Changes to an antibody Fv directed at a DUF4019 protein

The target was a DUF4019 domain-containing protein from a Gammaproteobacteria bacterium: MSVKCLKSGFAHICLFAAMFMLLACEKTLEVDPNEVAGSFYTHLKNKDFEAASQMLSEGILGTASRQRWIDFMANVQTDLGGLKNIRIRNVETNTVRAGRMFTFDVSGQYENGNSAETLTLFQSLSASDLEIVSYVVKANGLKAVVPY

The starting Fv, with its heavy and light chains each numbered sequentially, was: VH: DVQLQESGPSLVKPSQTLSLTCSVTGDSITGKLWSWIRKFPGNRLEYMGFVYLDILFFYNPSLKSRISITRDTSKNQYYLDLNSVTTEDTATYYCANHREGYWGQGTLVTVSA VL: DIVLTQSPATLSVTPGNSVSLSCRASQSIDKALHWYQQKSHESPRLLIKYATTLASGIPSRFSGSGSGTDFTLSINSVETEDFGMYFCQQVWNQPYTFGGGTKLEIK

Co-folded model of the target and the binder:
Amino acid sequence: MSVKCLKSGFAHICLFAAMFMLLACEKTLEVDPNEVAGSFYTHLKNKDFEAASQMLSEGILGTASRQRWIDFMANVQTDLGGLKNIRIRNVETNTVRAGRMFTFDVSGQYENGNSAETLTLFQSLSASDLEIVSYVVKANGLKAVVPY
Amino acid sequence: DVQLQESGPSLVKPSQTLSLTCSVTGDSITGKLWSWIRKFPGNRLEYMGFVYLDILFFYNPSLKSRISITRDTSKNQYYLDLNSVTTEDTATYYCANHREGYWGQGTLVTVSA
Amino acid sequence: DIVLTQSPATLSVTPGNSVSLSCRASQSIDKALHWYQQKSHESPRLLIKYATTLASGIPSRFSGSGSGTDFTLSINSVETEDFGMYFCQQVWNQPYTFGGGTKLEIK
């Protein structure tokens, strides 16, 4: 966004506009991807797959229906047992032209096995929300296939 | 006003487990991300890890899997357990909520034979 | 891990003068940097969020600037209560690392 300054009064406006842009950027940066990831995995742990699916982006829902994603999430826990916890191995943050990408590389502990998982969140430049744009699970004994 | 207070032993012997409690008043711990951070002699700070909603955990790999962070929401407390300590674990330990910038006053823990 | 390098290690200033403290990141972290003040035997106090946003209750003589890899905390007209340690922390990638600190002391 361009900021246009007038004389002394506009200098104050430019400062306030810059402060608003900084507060908006800070507010966007203050959306904590760990809390969004935690909410998603909490839904999975509680087997509330409908709620988990509501966090999926329109982009990921273009690859398969919401119901197929719900079925996938449920089948992961059918194959591996109930989800117990998620340990972050790495989070890679990338700023791209359209916004910010947060890629969580995690290990999942399930009742009957462990997984390596990738959860990718995206936040557009103007959005305060993060959405899931990728959710991948790999584990021994996993029969469920990521819907694509 | 949110207040965080660390409690636990000030002296721990090598090979023992260091166990600390963070008591939080003025807000519920349930929906927030809670961290442990330590400051070594010489003012070097180290982010140790966090717990969120009892489901999502990060532990600094520098701690070589010796760390566990847990919560008790009924007591509004969260805990640090650091196993197999050595004298290199001597530090001031802080509980914190990094998102809101709240820190406890810190507790010095000395690891000494 | 992202390394934060603070300089100078010690900064001596006469009250009333202005100072700038530097923090450099080993990779771009956008504006994901916080500044803290810590006085002896006190908890750290958040001064600046996300490189430039003044935290609640912090005097306006504090300001932050920078983006990417180079960050500055500025104190306009240092007061006697400002002496102490100053740390930067990155909140871009875990672990959320800290700089080595700058000691602000009376000249």

All structures and binding effects here were inferred by computation, and none was observed experimentally.

1. Heavy F50I/F57M and light Y50K removed three rings. Heavy Phe50 had touched target Asn34 and Ile88, heavy Phe57 had paired backbones with target Ile86 and Ile88, and light Tyr50 had covered target Leu29 and Glu30. As a result, much predicted affinity was lost. No reliable complex emerged, so the damage could not be traced to any one ring.

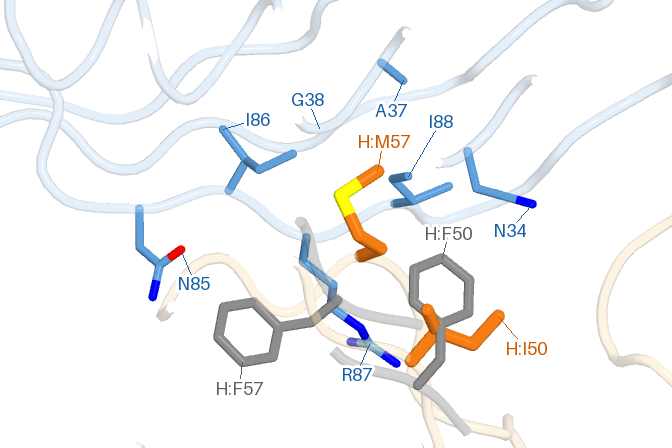
Heavy F50I/F57M near target Asn34 and Ile88, with old side chains gray, new ones orange and target residues blue. Throughout, dashed lines are the polar contacts of just the one model drawn; only those that persist from model to model count as bonds in the text.

2. In heavy F50I/F58L with light T53N, both phenylalanines had rested on target Ile88, while the threonine had no steady partner. In this model, the changes appeared to leave the Fv worse at binding. Heavy Leu58 still reached Ile88, but heavy Ile50 only grazed target Asn34, suggesting that it filled the space less well than a ring.

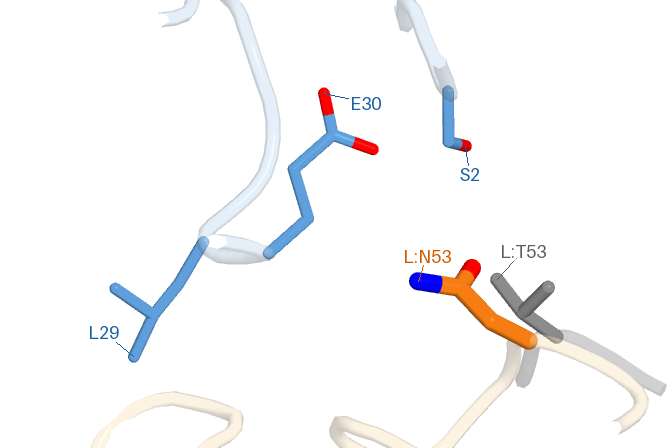
Light T53N near target Leu29 and Glu30, with the old binder superimposed on the new pose.

3. Heavy I55V came with light Y50W/Y96V. The isoleucine had sat among target Gly38, Tyr41, Lys45, Leu83 and Asn85, light Tyr50 lay on Leu29 and Glu30, and light Tyr96 hydrogen-bonded to Asn34. Predicted affinity turned out about unchanged. Heavy Val55 kept the backbone bond to target Ile86, and light Trp50 covered the same loop. The lost Asn34 bond was apparently dispensable or compensated.

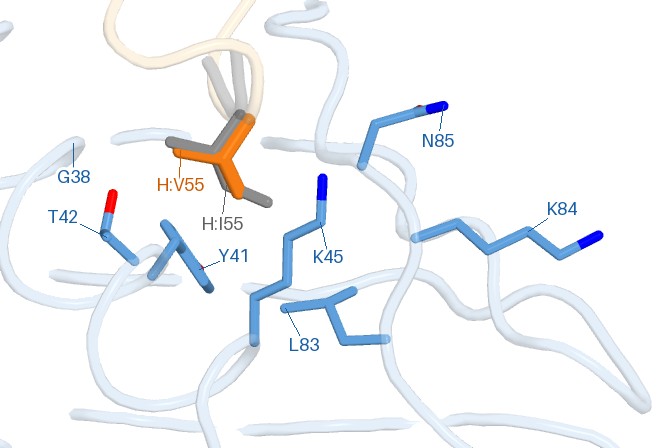
Heavy I55V beside target Tyr41, Thr42 and Lys45.

4. Heavy D54S/Y59L/R99K replaced an aspartate brushing target Lys45 and Lys84, a tyrosine against Arg87, and an arginine bonded to the Glu30 backbone. The changes cost predicted affinity. Heavy Ser54 and Leu59 kept similar contacts, whereas heavy Lys99 traded the backbone bond for a salt bridge to target Glu35, possibly a poor exchange.

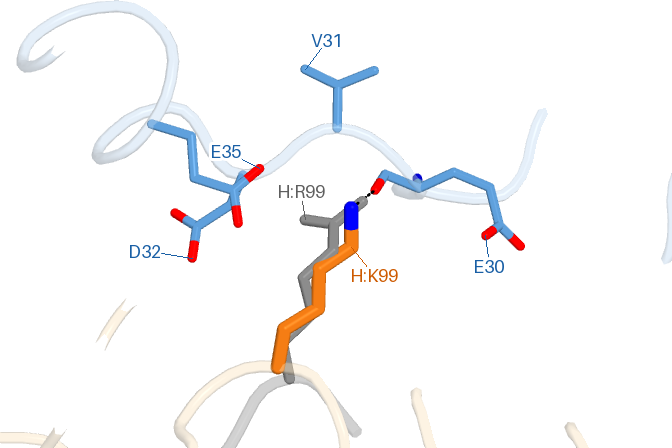
Heavy R99K near target Glu30, Asp32 and Glu35.

5. Heavy G31N and light K31R altered a glycine with no steady contact and a lysine that skimmed target Leu29. The modelled Fv appeared better at binding, and this became the parent sequence. Light Arg31 settled against Leu29, and heavy Arg99 gained a salt bridge to target Asp32. Both contacts plausibly helped, though heavy Asn31, still without a partner, could have acted indirectly.

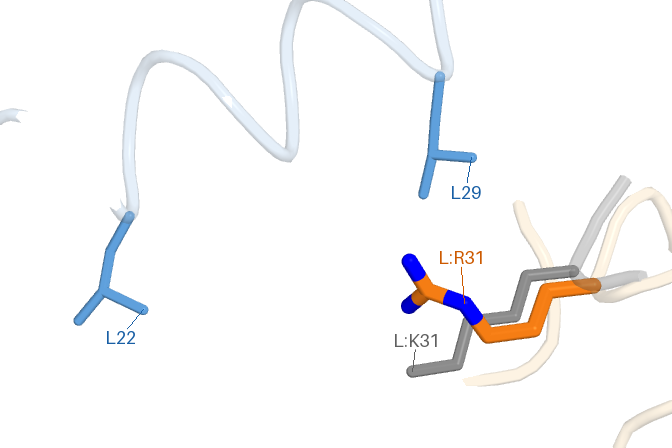
Light K31R beside target Leu22 and Leu29.

6. Heavy Y52P/D54N replaced the ring lying on target Glu35 and Gly38 and the aspartate near Lys45. Computed affinity turned out lower. Heavy Asn54 hydrogen-bonded to target Thr42 and Lys45, but heavy Pro52 made no lasting contact, and heavy Ile55 and Leu56 lost some packing. The new bonds probably could not repay the lost cover over the target helix.

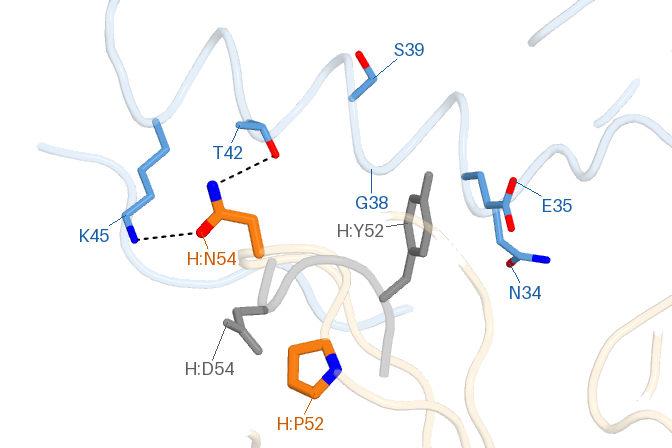
Heavy Y52P/D54N along target Glu35, Gly38, Thr42 and Lys45.

7. Heavy F57E came with light D30L/W92F. The phenylalanine had leaned on target Asn85, the aspartate formed a salt bridge with Arg100, and the tryptophan touched Thr93. As a result, predicted affinity was gained, and all three changes entered the parent sequence. Heavy Glu57 preserved the backbone pairing while adding a hydrogen bond to target Asn85 and a salt bridge to Arg87. That match likely outweighed the lost Arg100 bridge, although it was not tested alone.

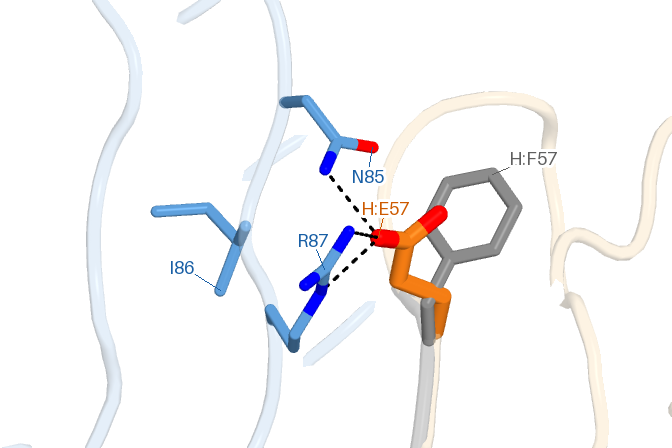
Heavy F57E against target Asn85, Ile86 and Arg87.

8. Heavy I55V/E100L and light A32D shortened the isoleucine beside target Tyr41 and replaced two residues lacking steady contacts. In this model, they left the Fv far worse at binding. Light Asp32 bridged to target Arg100, but heavy Arg99 lost target Asp32, light Arg31 lost Leu29, and light Gln94 lost a recently acquired bond to Asn34. Since the valine had been tolerated in trial 3, the other two changes were the likelier cause.

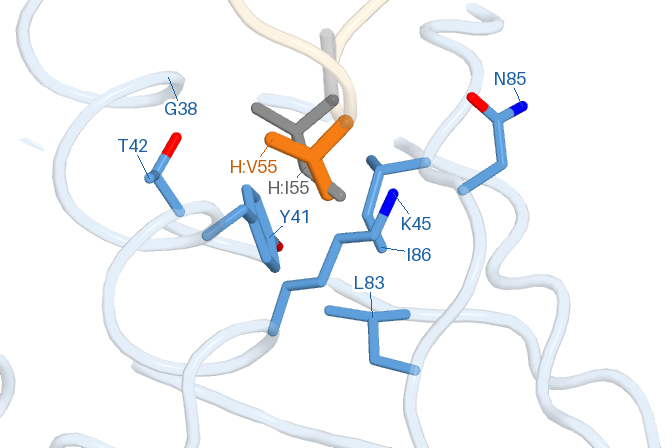
Heavy I55V among target Tyr41, Lys45 and Leu83.

9. Heavy F50H/Y52K and light Q94L changed two contacts with target Asn34, from heavy Phe50 and light Gln94, plus the tyrosine over Glu35 and Gly38. Predicted affinity turned out far lower. The Fv could not be placed with confidence, perhaps because too much of its hold on the helix went at once.

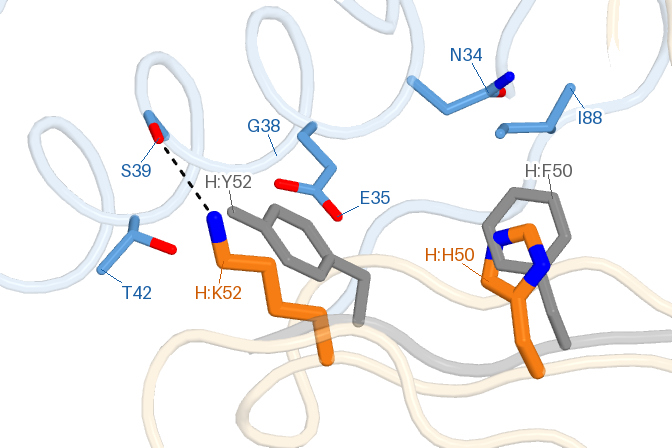
Heavy F50H/Y52K near target Asn34, Glu35 and Gly38.

10. Heavy I55V and light Y96K replaced the isoleucine against target Tyr41 and the tyrosine bonded to Asn34. A great deal of predicted affinity was lost. Light Lys96 found no partner, and bonds to target Asp32, Asn34 and Val91 disappeared. Valines at both positions had been tolerated in trial 3, which pointed to the unpaired charge more than the missing ring.

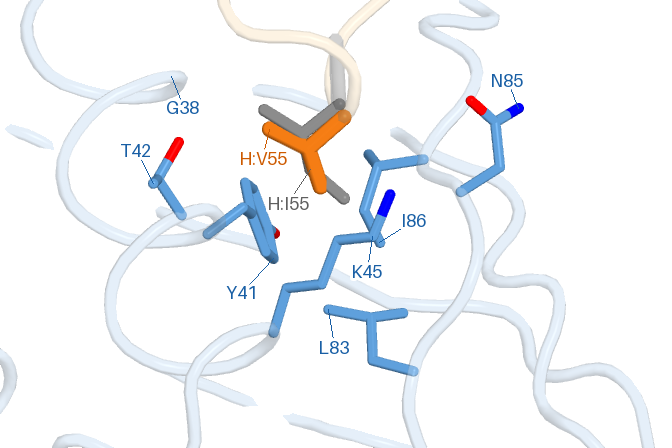
Heavy I55V near target Tyr41, Thr42 and Ile86.

11. Heavy L53G/I55V came with light Q94M. The leucine had grazed target Gly38, Ser39 and Thr42, the isoleucine lay between helix and strand, and the glutamine bonded to Asn34. In this model, the Fv appeared better at binding, and it became the parent sequence. Heavy Val55 reached target Thr42, while heavy Gly53 and light Met94 made little or no contact. Heavy Leu33, Phe50 and Tyr52 gained packing on target Glu35, Ile88 and Ser39, respectively, so the glycine may have let its neighbours seat more closely.

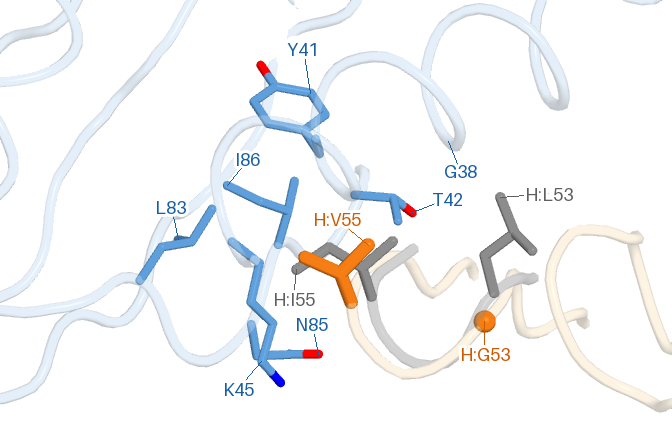
Heavy L53G/I55V beside target Gly38, Tyr41 and Thr42.

12. Heavy F58Y and light T52S/F92W altered residues touching target Ile88, Glu26 and Thr93, respectively. Predicted affinity turned out essentially unchanged, and the parent sequence stayed. These conservative replacements kept all three contacts, and the extra reach of light Trp92 to target Arg100 brought no evident benefit.

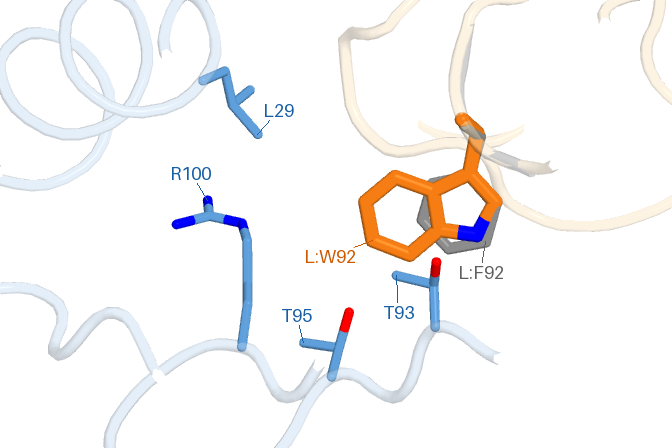
Light F92W near target Thr93 and Arg100.

13. Heavy L56Y and light T52L replaced a leucine nestled among target Ala37, Gly38, Ile86 and Ile88 and a threonine bonded to Glu26. Predicted affinity was neither gained nor lost, and neither change was kept. Heavy Tyr56 added packing on target Tyr41 and a bond to Asn34, while light Leu52 let go of Glu26. The effects may have cancelled.

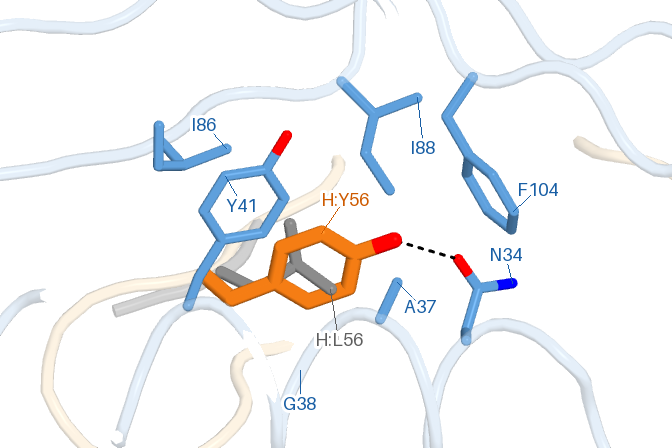
Heavy L56Y among target Asn34, Tyr41, Ile86 and Ile88.

14. In heavy N31S/F58Y with light M94Q, the phenylalanine had rested on target Ile88, while the asparagine and methionine only brushed Thr42 and Asn34. The modelled Fv appeared no better or worse at binding, so the parent sequence stood. Heavy Tyr58 kept Ile88, and light Gln94 just reached Asn34, suggesting that methionine had mattered little in trial 11.

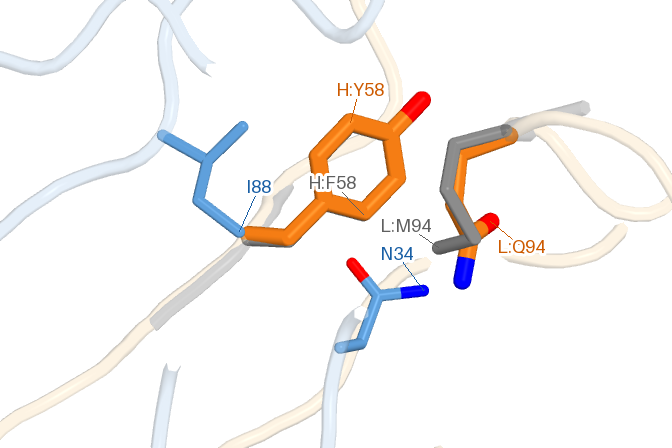
Heavy F58Y and light M94Q near target Asn34 and Ile88.

15. Heavy L56Q/R99T and light Y50R replaced the leucine against target Ile86 and Ile88, the arginine holding Glu30 and Glu35, and the tyrosine over Leu29 and Glu30. Computed affinity turned out lower. Heavy Gln56 bonded to the helix backbone and heavy Thr99 to target Glu35, but light Arg50 made only glancing contacts. Losing the salt bridge and the grip on target Leu29 and Glu30 probably outweighed the new bonds.

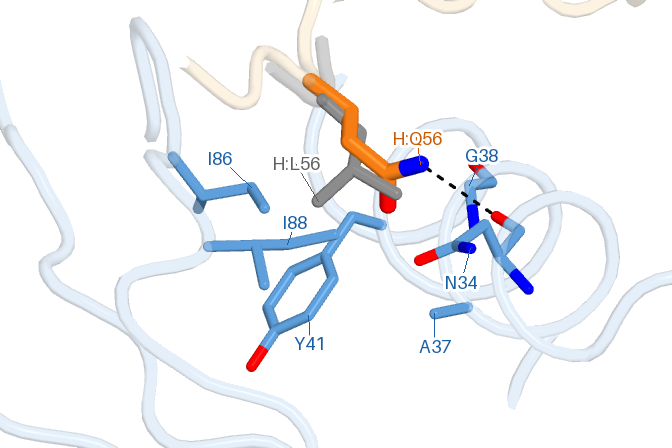
Heavy L56Q beside target Asn34, Gly38 and Ile88.

16. Heavy F50H/R99Y came with light T53N. The phenylalanine had touched target Asn34 and Ile88, the arginine held Glu30 and Glu35, and the threonine skimmed Glu26 and Glu30. As a result, predicted affinity was lost. Heavy His50 bonded to Asn34 but left Ile88, and heavy Tyr99 lay on target Val31 and Asp32. Target Glu35 lost its salt bridge and sat near heavy Glu100, likely a repulsive arrangement.

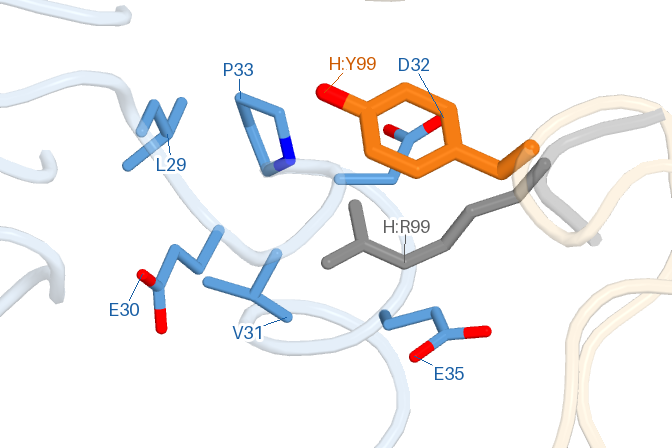
Heavy R99Y near target Val31, Asp32 and Glu35.

The best design came from trial 11 and carried heavy G31N/L53G/I55V/F57E and light D30L/K31R/W92F/Q94M. Its interface was modelled with confidence, and it was predicted to bind far better than the start: VH: DVQLQESGPSLVKPSQTLSLTCSVTGDSITNKLWSWIRKFPGNRLEYMGFVYGDVLEFYNPSLKSRISITRDTSKNQYYLDLNSVTTEDTATYYCANHREGYWGQGTLVTVSA VL: DIVLTQSPATLSVTPGNSVSLSCRASQSILRALHWYQQKSHESPRLLIKYATTLASGIPSRFSGSGSGTDFTLSINSVETEDFGMYFCQQVFNMPYTFGGGTKLEIK

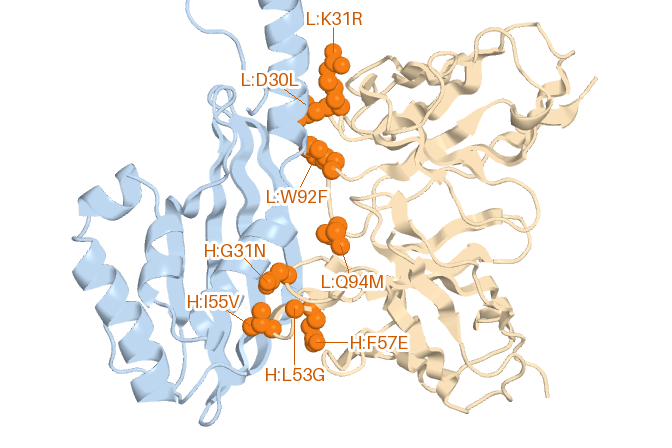
The final complex, with the target pale blue, the binder pale orange and side chains that differ from the start as orange spheres.

The predictions favored an interface built around heavy CDR2, spanning the target's helix and neighbouring strand. Heavy 55 and 57 paired backbones with that strand, and glutamate at heavy 57 complemented target Asn85 and Arg87. Around them, the preferred set was aromatic rings at heavy 50, 52 and 58, glycine at heavy 53, valine or isoleucine at heavy 55, and leucine or tyrosine at heavy 56. The target's acidic stretch from Glu30 to Glu35 suited arginine at heavy 99, while an aromatic at light 50 covered target Leu29 and Glu30. Either phenylalanine or tryptophan at light 92 served against target Thr93.

The predictions disfavored designs that replaced heavy Phe50, Tyr52 or Arg99, put lysine at light 96, or combined heavy Leu100 with light Asp32. Extra polar bonds seldom appeared to repay the loss of established contacts. Because every trial combined changes, each of these single-position preferences remained an inference.